Designing a minibinder against a DUF2742 protein

The target was a DUF2742 domain-containing protein from Nocardioides bruguierae, possibly just one domain of the full protein. Its site was mostly loop, including the acidic E26, D45 and E47 and the exposed side chains of V27, V29, H39 and W44, with D24, D25, V56 and W60 contributed by helices.

Target sequence: MTNRTETERHSSLPAGGPGTPDEDDEVVVGPLRLRALRHAGPFWDGEGHLSDDVDVLRAWLGASRGLIEDALAWARAYQDLADDPGPAWRRRHWDQQQVLLRRLADEVSPGIEVEPALDEPPATPW

Starting 94-residue minibinder: QLPKSLEGKSAEPVLLVRDKNGNYFLVRVLSEDSSLLLKVQEKNRKEIREILQDPEKSPEEKAEEIRKFFEENGVEVEVEPLDEGSPAYYYYLQ

Folding the sequences together gives this model.
Amino acid sequence: MTNRTETERHSSLPAGGPGTPDEDDEVVVGPLRLRALRHAGPFWDGEGHLSDDVDVLRAWLGASRGLIEDALAWARAYQDLADDPGPAWRRRHWDQQQVLLRRLADEVSPGIEVEPALDEPPATPW
Amino acid sequence: QLPKSLEGKSAEPVLLVRDKNGNYFLVRVLSEDSSLLLKVQEKNRKEIREILQDPEKSPEEKAEEIRKFFEENGVEVEVEPLDEGSPAYYYYLQ
């Protein structure tokens, strides 16, 4: 077999253990966060916004396409609002965020920490 | 309502980055095409990380180096260090 498979798969990680960052590059630094912002997509880490591209996010996070698409749709629902949606909508959106966070925690690659889901919404003074 | 800096440009992306000391840096595009901001960041996370992680640099020095980095990559930006006393901190981090 030739090494023309051209596959430098991420599965070639050292035997040093799960969650060890790649020697050359650490893609996700610090906790993975979901944010609902009007000007950016939802996937963020400790160093900022990661990407809005589904295929990039799949490669970086190890999460399924369906989960990534659900999170992007969740963010778009917020971005599509014309005005203040009221507290019932904000609560449902927040509940959806917590579900997404739990799913992310189950699916992301070893070594990626996901911000914890919360039981109660934070105060939103504005 | 959006802050004045975002009026007329709602949904225009910003970049928020953070160093090891917990200082945030808000990067805003000065041009009308903000999509290049995120692409430059995506391709160059390591270089931006190296600026952020330098213990010898003040937040102001880091902000100027980030600005220069984006300018060298064809994106004119404003970079503002944020702290909890800044209204922009709460706007962008909620």
């Amino acid at each position: 077999m030739t090494n023309r498979t051209e596959t430098e798969r991420h599965s070639s990680l050292p035997a040093g253990g799960p969650g060890t960052p790649d020697e050359d590059d650490e893609v996700v630094v610090g906790p993975l966060r979901l944010r609902a912002l009007r000007h950016a997509g939802p996937f963020w880490d400790g160093e900022g916004h990661l990407s809005d591209d589904v295929d990039v996010l799949r490669a970086w996070l190890g999460a399924s396409r369906g989960l990534i698409e659900d999170a992007l749709a969740w963010a778009r629902a917020y971005q599509d609002l014309a005005d203040d949606p009221g507290p019932a909508w904000r609560r449902r959106h927040w509940d959806q965020q917590q579900v997404l966070l739990r799913r992310l925690a189950d699916e992301v690659s070893p070594g990626i920490e996901v911000e914890p889901a919360l039981d109660e919404p934070p105060a939103t003074p504005w | 309502q959006l802050p004045k800096s975002l009026e007329g440009k709602s949904a225009e992306p910003v970049l928020l980055v953070r160093d090891k000391n917990g200082n945030y840096f808000l990067v805003r595009v000065l041009s009308e095409d903000s999509s290049l901001l995120l692409k430059v960041q995506e391709k160059n996370r390591k270089e931006i990380r190296e600026i952020l992680q330098d213990p010898e640099k003040s937040p102001e020095e880091k902000a100027e180096e980030i600005r220069k980095f984006f300018e060298e990559n064809g994106v004119e930006v404003e970079v503002e260090p944020l702290d909890e006393g800044s209204p922009a901190y709460y706007y962008y981090l909620q």

All structures here were modelled, and any gain, loss or preservation of binding was computed rather than measured. Each candidate was built from and compared with the reference, meaning the best design up to that point.

In the starting model, the binder's first helix placed R45 and R49 against the target's acidic loops and E42 against target W60. Binder L16, on the first strand, rested on target W44, and binder Y92, on the third helix, rested on target H39.

Candidate 1 combined L15->P and L38->I and was predicted to be deleterious. Binder L15, on the first strand, had only grazed target H49, and binder L38, on the first helix, had grazed target D52. No reliable pose emerged. Proline removes a strand's backbone NH and isoleucine is less suited to helices than leucine, so either may have disturbed the scaffold.

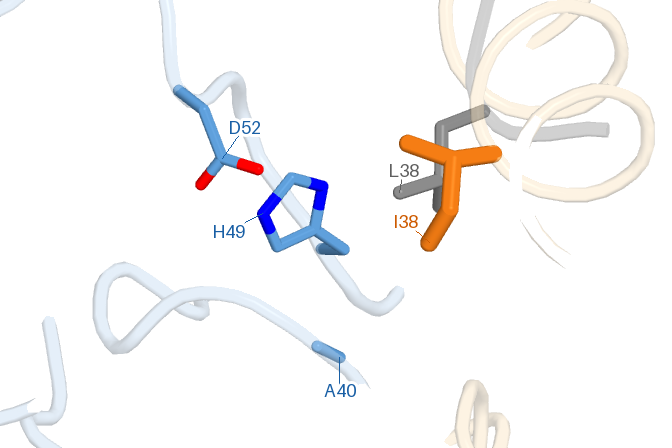
L38->I near target A40, H49 and D52, with the old side chain gray, the new one orange and target residues blue. Dashes in these pictures mark polar contacts in a single prediction; the text follows the consensus of the predictions, so the two can differ.

Candidate 2, with R45->Y and R49->A, was far inferior by the score. Binder R45 had formed salt bridges with target D45 and E47, hydrogen bonded to the V27 backbone and leaned on W60. Binder R49 had paired with target E47 and hydrogen bonded to the E26 backbone. The mutant could not be placed with confidence, plausibly because two positive charges had gone from an acidic patch.

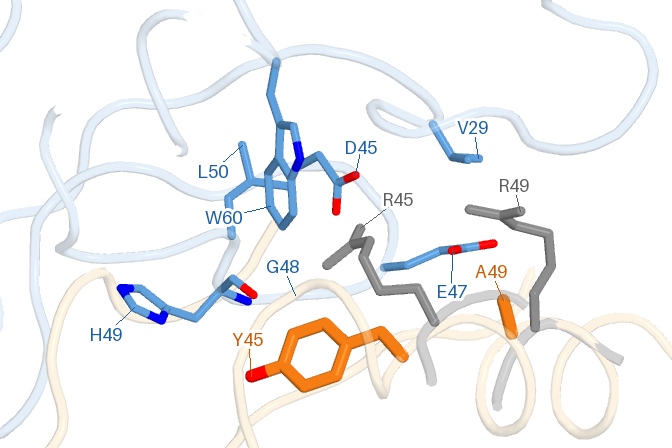
R45->Y and R49->A laid onto the reference pose, near target V29, D45, E47 and W60.

R45->I alone, in candidate 3, was predicted to be strongly deleterious, and its docking was uncertain. Isoleucine is hydrophobic enough for the neighborhood of target W60, but it can neither pair with D45 and E47 nor donate a side-chain hydrogen bond to the V27 backbone. This suggested that the polar contacts of binder position 45 mattered in their own right.

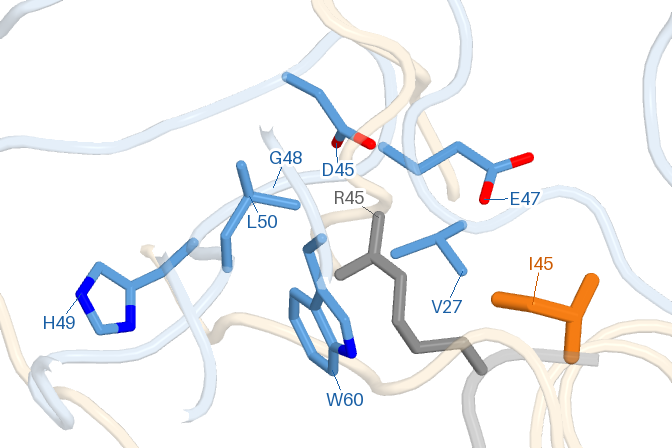
R45->I laid onto the reference pose, near target V27, D45, E47 and W60.

Candidate 4 carried A11->L and L16->W and came out inferior by the score. Binder A11 sat in a loop without lasting target contact, whereas L16 lay against target W44. A second indole might have been too bulky there, but the pose was unresolved and the two mutations could not be separated.

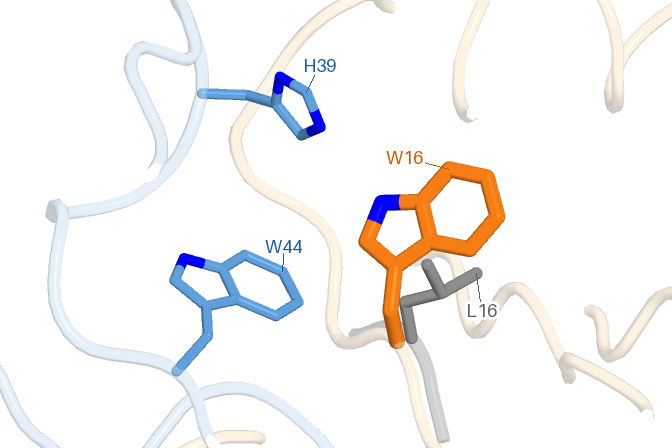
L16->W laid onto the reference pose, near target H39 and W44.

Pairing A11->L with L93->V, candidate 5 was predicted to be deleterious. Binder L93, on the third helix, had just brushed target R35, and the mutant had no dependable pose. So slight a contact did not explain the result. Valine's weaker helix preference or the loop mutation could have been responsible.

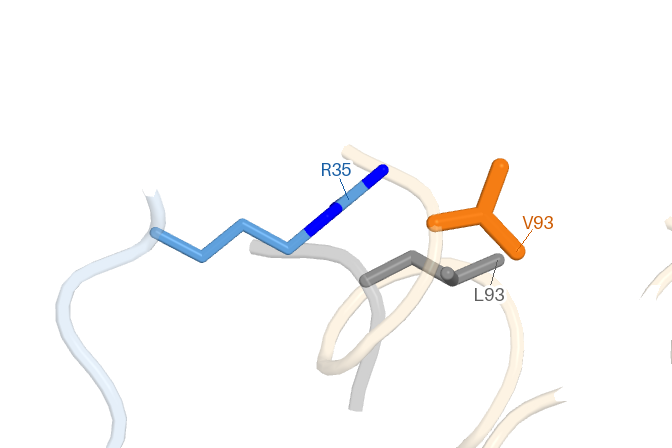
L93->V laid onto the reference pose, near target R35.

The score put candidate 6, A11->V with Y92->L, below the reference. Binder Y92 had offered target H39 a flat aromatic face, which leucine cannot reproduce, and the binding mode became uncertain. However, all three candidates that enlarged binder A11 had been inferior, so the tyrosine could not be singled out.

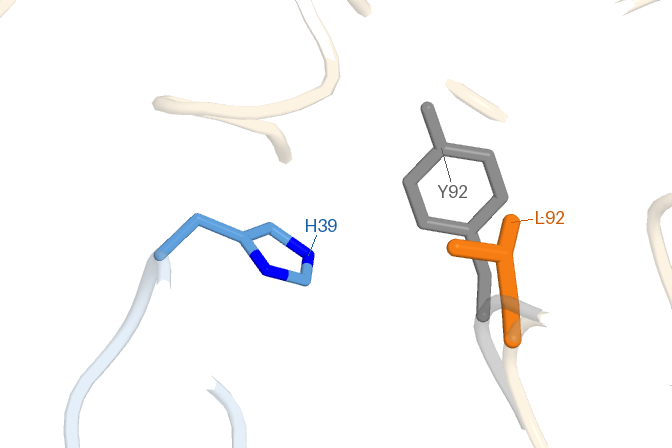
Y92->L laid onto the reference pose, near target H39.

Candidate 7 was the single mutation R45->E, and it was far inferior by the score. It put a carboxylate where the binder's arginine had bridged target D45 and E47, probably turning attraction into repulsion. No credible pose was found. Like the tyrosine and isoleucine before it, glutamate lacked the positive charge this spot seemed to need.

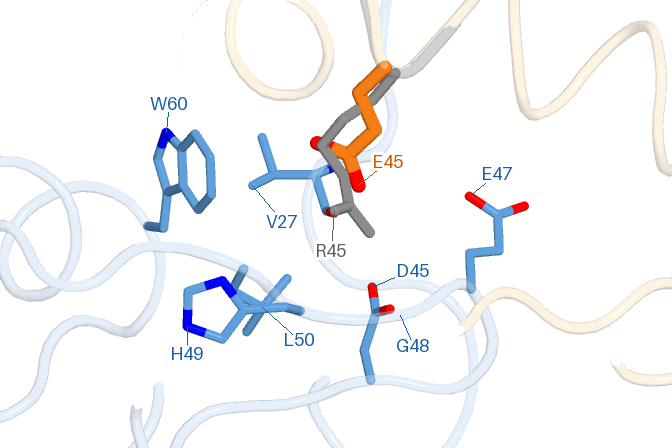
R45->E laid onto the reference pose, near target V27, D45, E47 and W60.

P13->I and E42->K together, in candidate 8, were predicted to be neutral. Binder loop position 13 stayed clear of the target, and K42 lay against target W60 as E42 had. The pose shifted, and binder L38 came to rest on target V56. The tolerated charge reversal hinted that position 42 packed through the aliphatic part of its side chain. The starting design remained the reference.

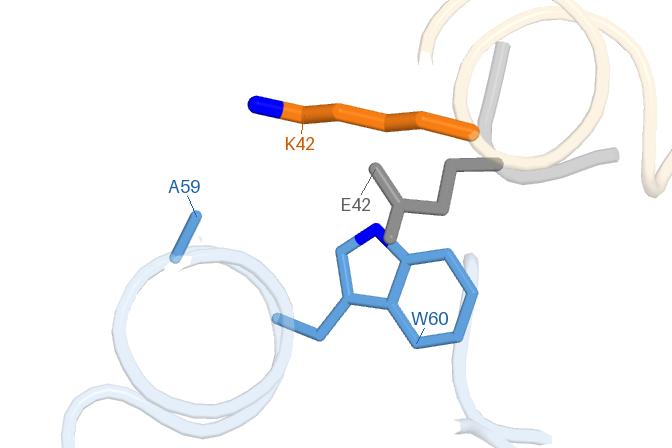
E42->K near target A59 and W60, with the old binder laid onto the new pose.

Candidate 9 brought L38->G and R49->Y, with a strongly deleterious prediction and no trustworthy pose. Tyrosine could not replace the salt bridge from binder R49 to target E47, while glycine at 38 may have loosened the helix that presented the charged residues. Either could account for the drop.

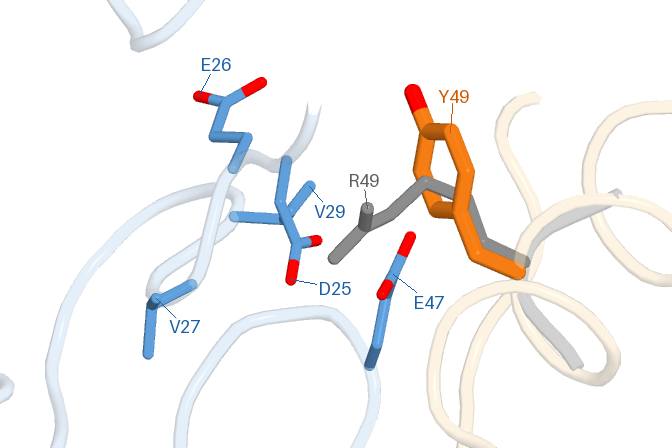
R49->Y laid onto the reference pose, near target D25, E26, V27, V29 and E47.

In candidate 10, R18->Q was predicted to be strongly beneficial. Binder R18, on the first strand, had made only glancing contact with target G46 and E47. Q18 packed against E47 and formed a backbone-to-backbone hydrogen bond with it. Elsewhere, binder Y24 gained a hydrogen bond to target R35, E42 reached target V56, and R49 settled on target V29. The arginine had made no salt bridge despite its acidic neighbor, and the smaller, neutral glutamine probably let the strand seat more closely. This became the reference.

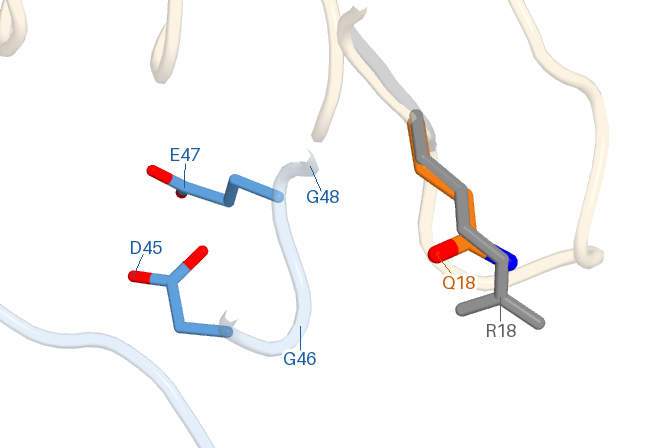
R18->Q near target D45, G46, E47 and G48, with the old binder laid onto the new pose.

Candidate 11 added V17->L and R45->K and was far superior by the score. Binder position 17, on the first strand, skimmed target E47 and G48 both before and after. K45 kept the salt bridges to target D45 and E47 and the hydrogen bond to the V27 backbone, and in this model it packed on V27 in place of W60. Binder R49 gained its own hydrogen bond to the V27 backbone, while binder K46 lost contact with target D24. Lysine preserved the charge with a slimmer tip, perhaps letting the target loop draw closer, though the gain could not be assigned to either mutation. Both were carried forward.

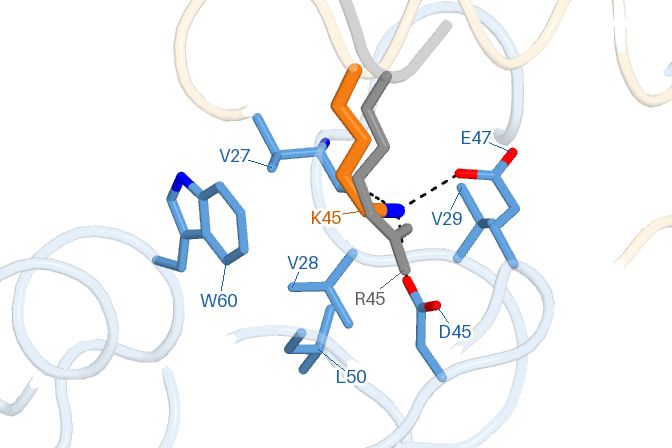
R45->K near target V27, V28, V29, D45, E47, L50 and W60.

Q41->H and E78->D, making up candidate 12, were predicted to be beneficial. Binder H41, on the first helix, lightly touched target H49, L50 and W60, just as the glutamine had. Position 78, on the binder's third strand, had no persistent target contact with either residue. The contacts left this improvement unexplained. The candidate became the new reference.

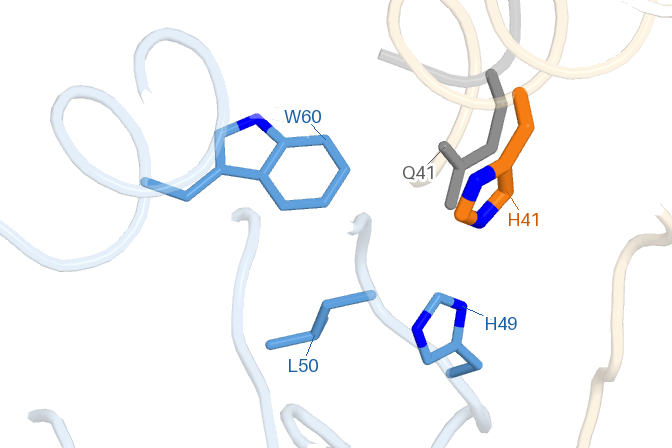
Q41->H near target H49, L50 and W60.

Candidate 13, L16->D with the reversion L17->V, fell far below the reference by the score. Binder L16 had been packing on target W44 and making a backbone hydrogen bond with target H49. D16 still touched W44 and found a salt bridge to target R35, but the backbone bond disappeared and the pose moved. Binder V17, L15 and L38 picked up packing on target E47, W44 and H49, respectively. Meanwhile, binder Q18 lost both its contacts with E47, and K45 stopped packing on target V27. The new contacts apparently did not make up for the lost backbone pairing.

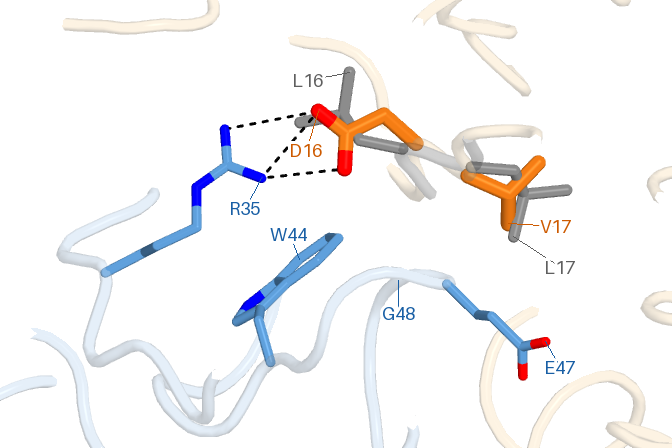
L16->D and L17->V near target R35, W44, E47 and G48, with the old binder laid onto the new pose.

For candidate 14, L15->F and E42->R, the prediction was strongly deleterious. Binder L15 had been at the fringe of target H49, and E42 had lain across target V56 and W60. The mutant's placement was uncertain. Since lysine at 42 had been tolerated in an earlier background, positive charge alone was an unconvincing explanation, and the bulk of either new residue may have mattered.

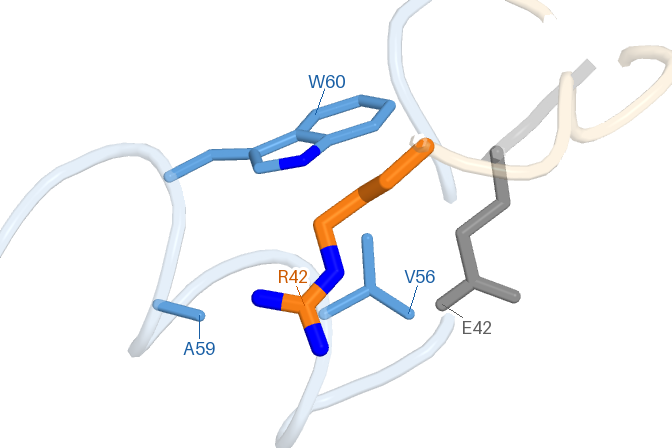
E42->R laid onto the reference pose, near target V56, A59 and W60.

Candidate 15 changed only L15->M and was far inferior by the score. The binder's faint contact with target H49 vanished, too small a change to explain so large an effect. Leucine's particular shape may have helped hold the first strand in position.

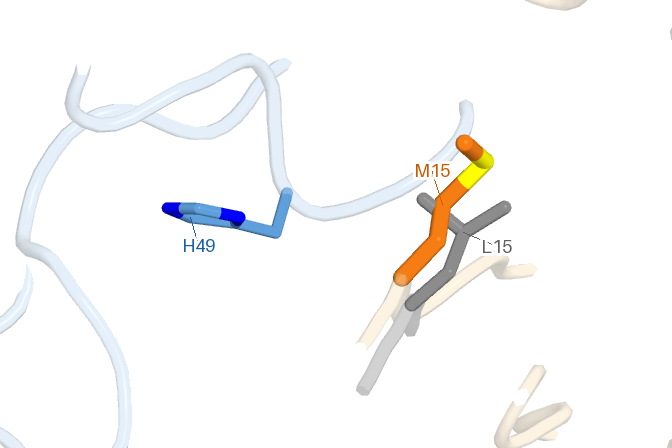
L15->M near target H49.

H41->L, in candidate 16, was predicted to be strongly deleterious. Leucine lost the histidine's light contacts with target H49, L50 and W60, and binder R49 lost its hydrogen bond to the target V27 backbone. With glutamine and histidine both workable, position 41 seemed to prefer a polar side chain, possibly to help seat the helix.

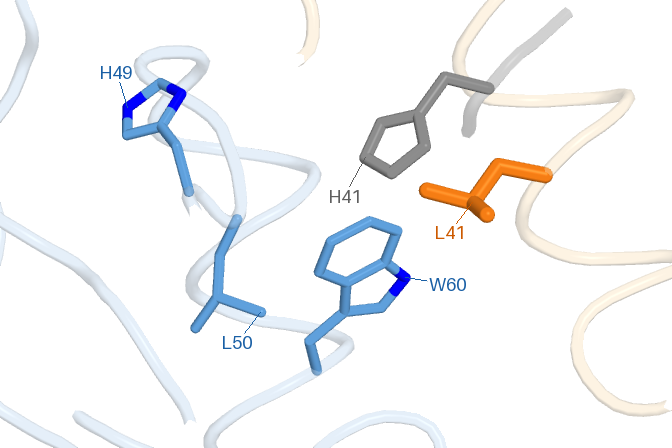
H41->L near target H49, L50 and W60.

Candidate 17 joined L15->F to L17->M and was much inferior by the score. Both binder positions kept their marginal contacts, 15 with target H49 and 17 with target E47 and G48. The losses appeared elsewhere: binder Q18 no longer packed on E47, and R49 gave up both the V27 hydrogen bond and its packing on target V29. These strand residues may therefore have acted indirectly, by positioning the ones that gripped the target.

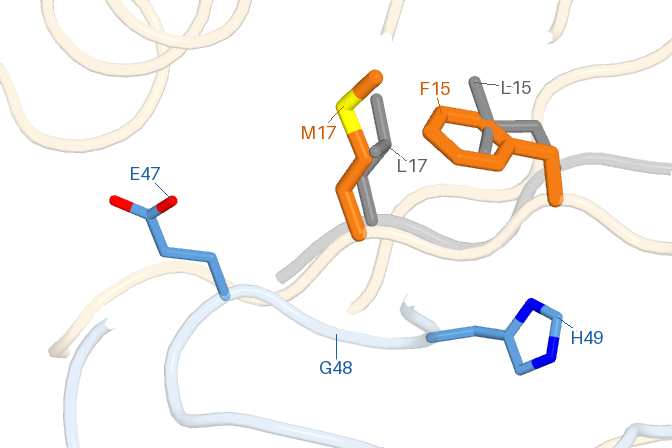
L17->M and L15->F near target E47, G48 and H49.

With Y24->S and Q53->G, candidate 18 was predicted to be strongly deleterious. Binder Y24, on the second strand, had been packing against target W44, and Q53, on the first helix, had grazed target E47. Neither replacement kept a contact, and the pose shifted. Removing an aromatic partner of W44 was a plausible cause, although glycine may also have weakened the helix.

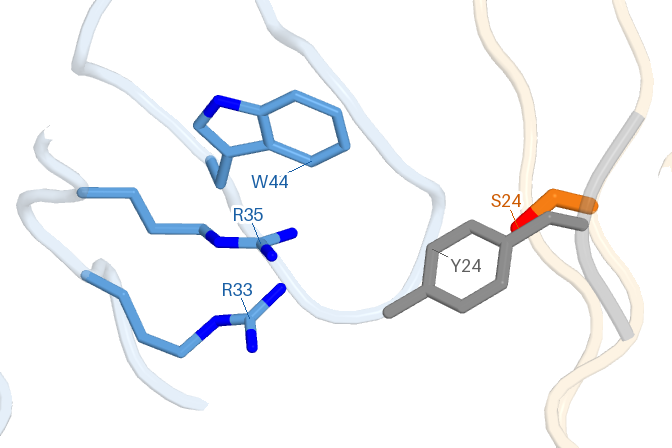
Y24->S near target R33, R35 and W44.

The best design overall was candidate 12, carrying V17->L, R18->Q, Q41->H, R45->K and E78->D. It was far superior to the start by the score, and its interface was predicted with confidence.

Final sequence: QLPKSLEGKSAEPVLLLQDKNGNYFLVRVLSEDSSLLLKVHEKNKKEIREILQDPEKSPEEKAEEIRKFFEENGVEVDVEPLDEGSPAYYYYLQ

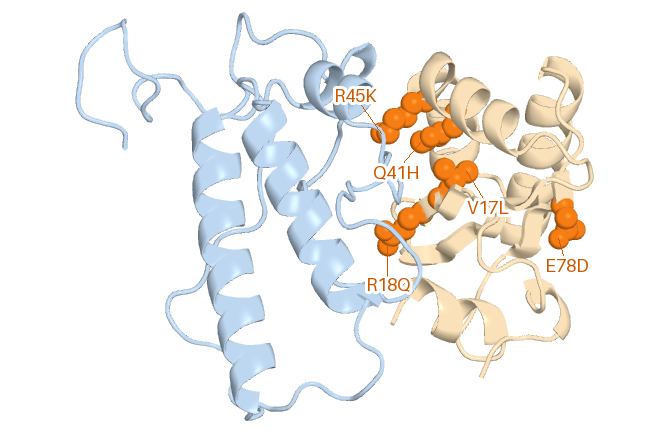
The final complex, with the target pale blue, the binder pale orange and the side chains that differ from the start as orange spheres.

Taken together, the predictions favored positive side chains at binder positions 45 and 49. In the final model, K45 paired with target D45 and E47, R49 paired with E47, and along with K46 they hydrogen bonded to the target backbone from D25 to V27. They also favored a first strand able to pair with the target backbone, through L16 to H49 and through Q18 to E47, with glutamine preferred to arginine at 18.

Around that polar core, the favored design covered target W44 with the hydrophobic or aromatic L16, Y24 and L93, and target H39 with Y91 and Y92. Binder E42 lay on target V56 and W60, and the binder's Q94 made a backbone hydrogen bond with target R38. Leucine at 15 and 17 and histidine at 41 were worth keeping despite their slight contacts. The predictions argued most directly against a neutral or acidic residue at 45, methionine at 15 and leucine at 41. From paired mutations, they also cautioned against removing the charge at 49, putting aspartate or tryptophan at 16, or giving up the rings at 24 and 92.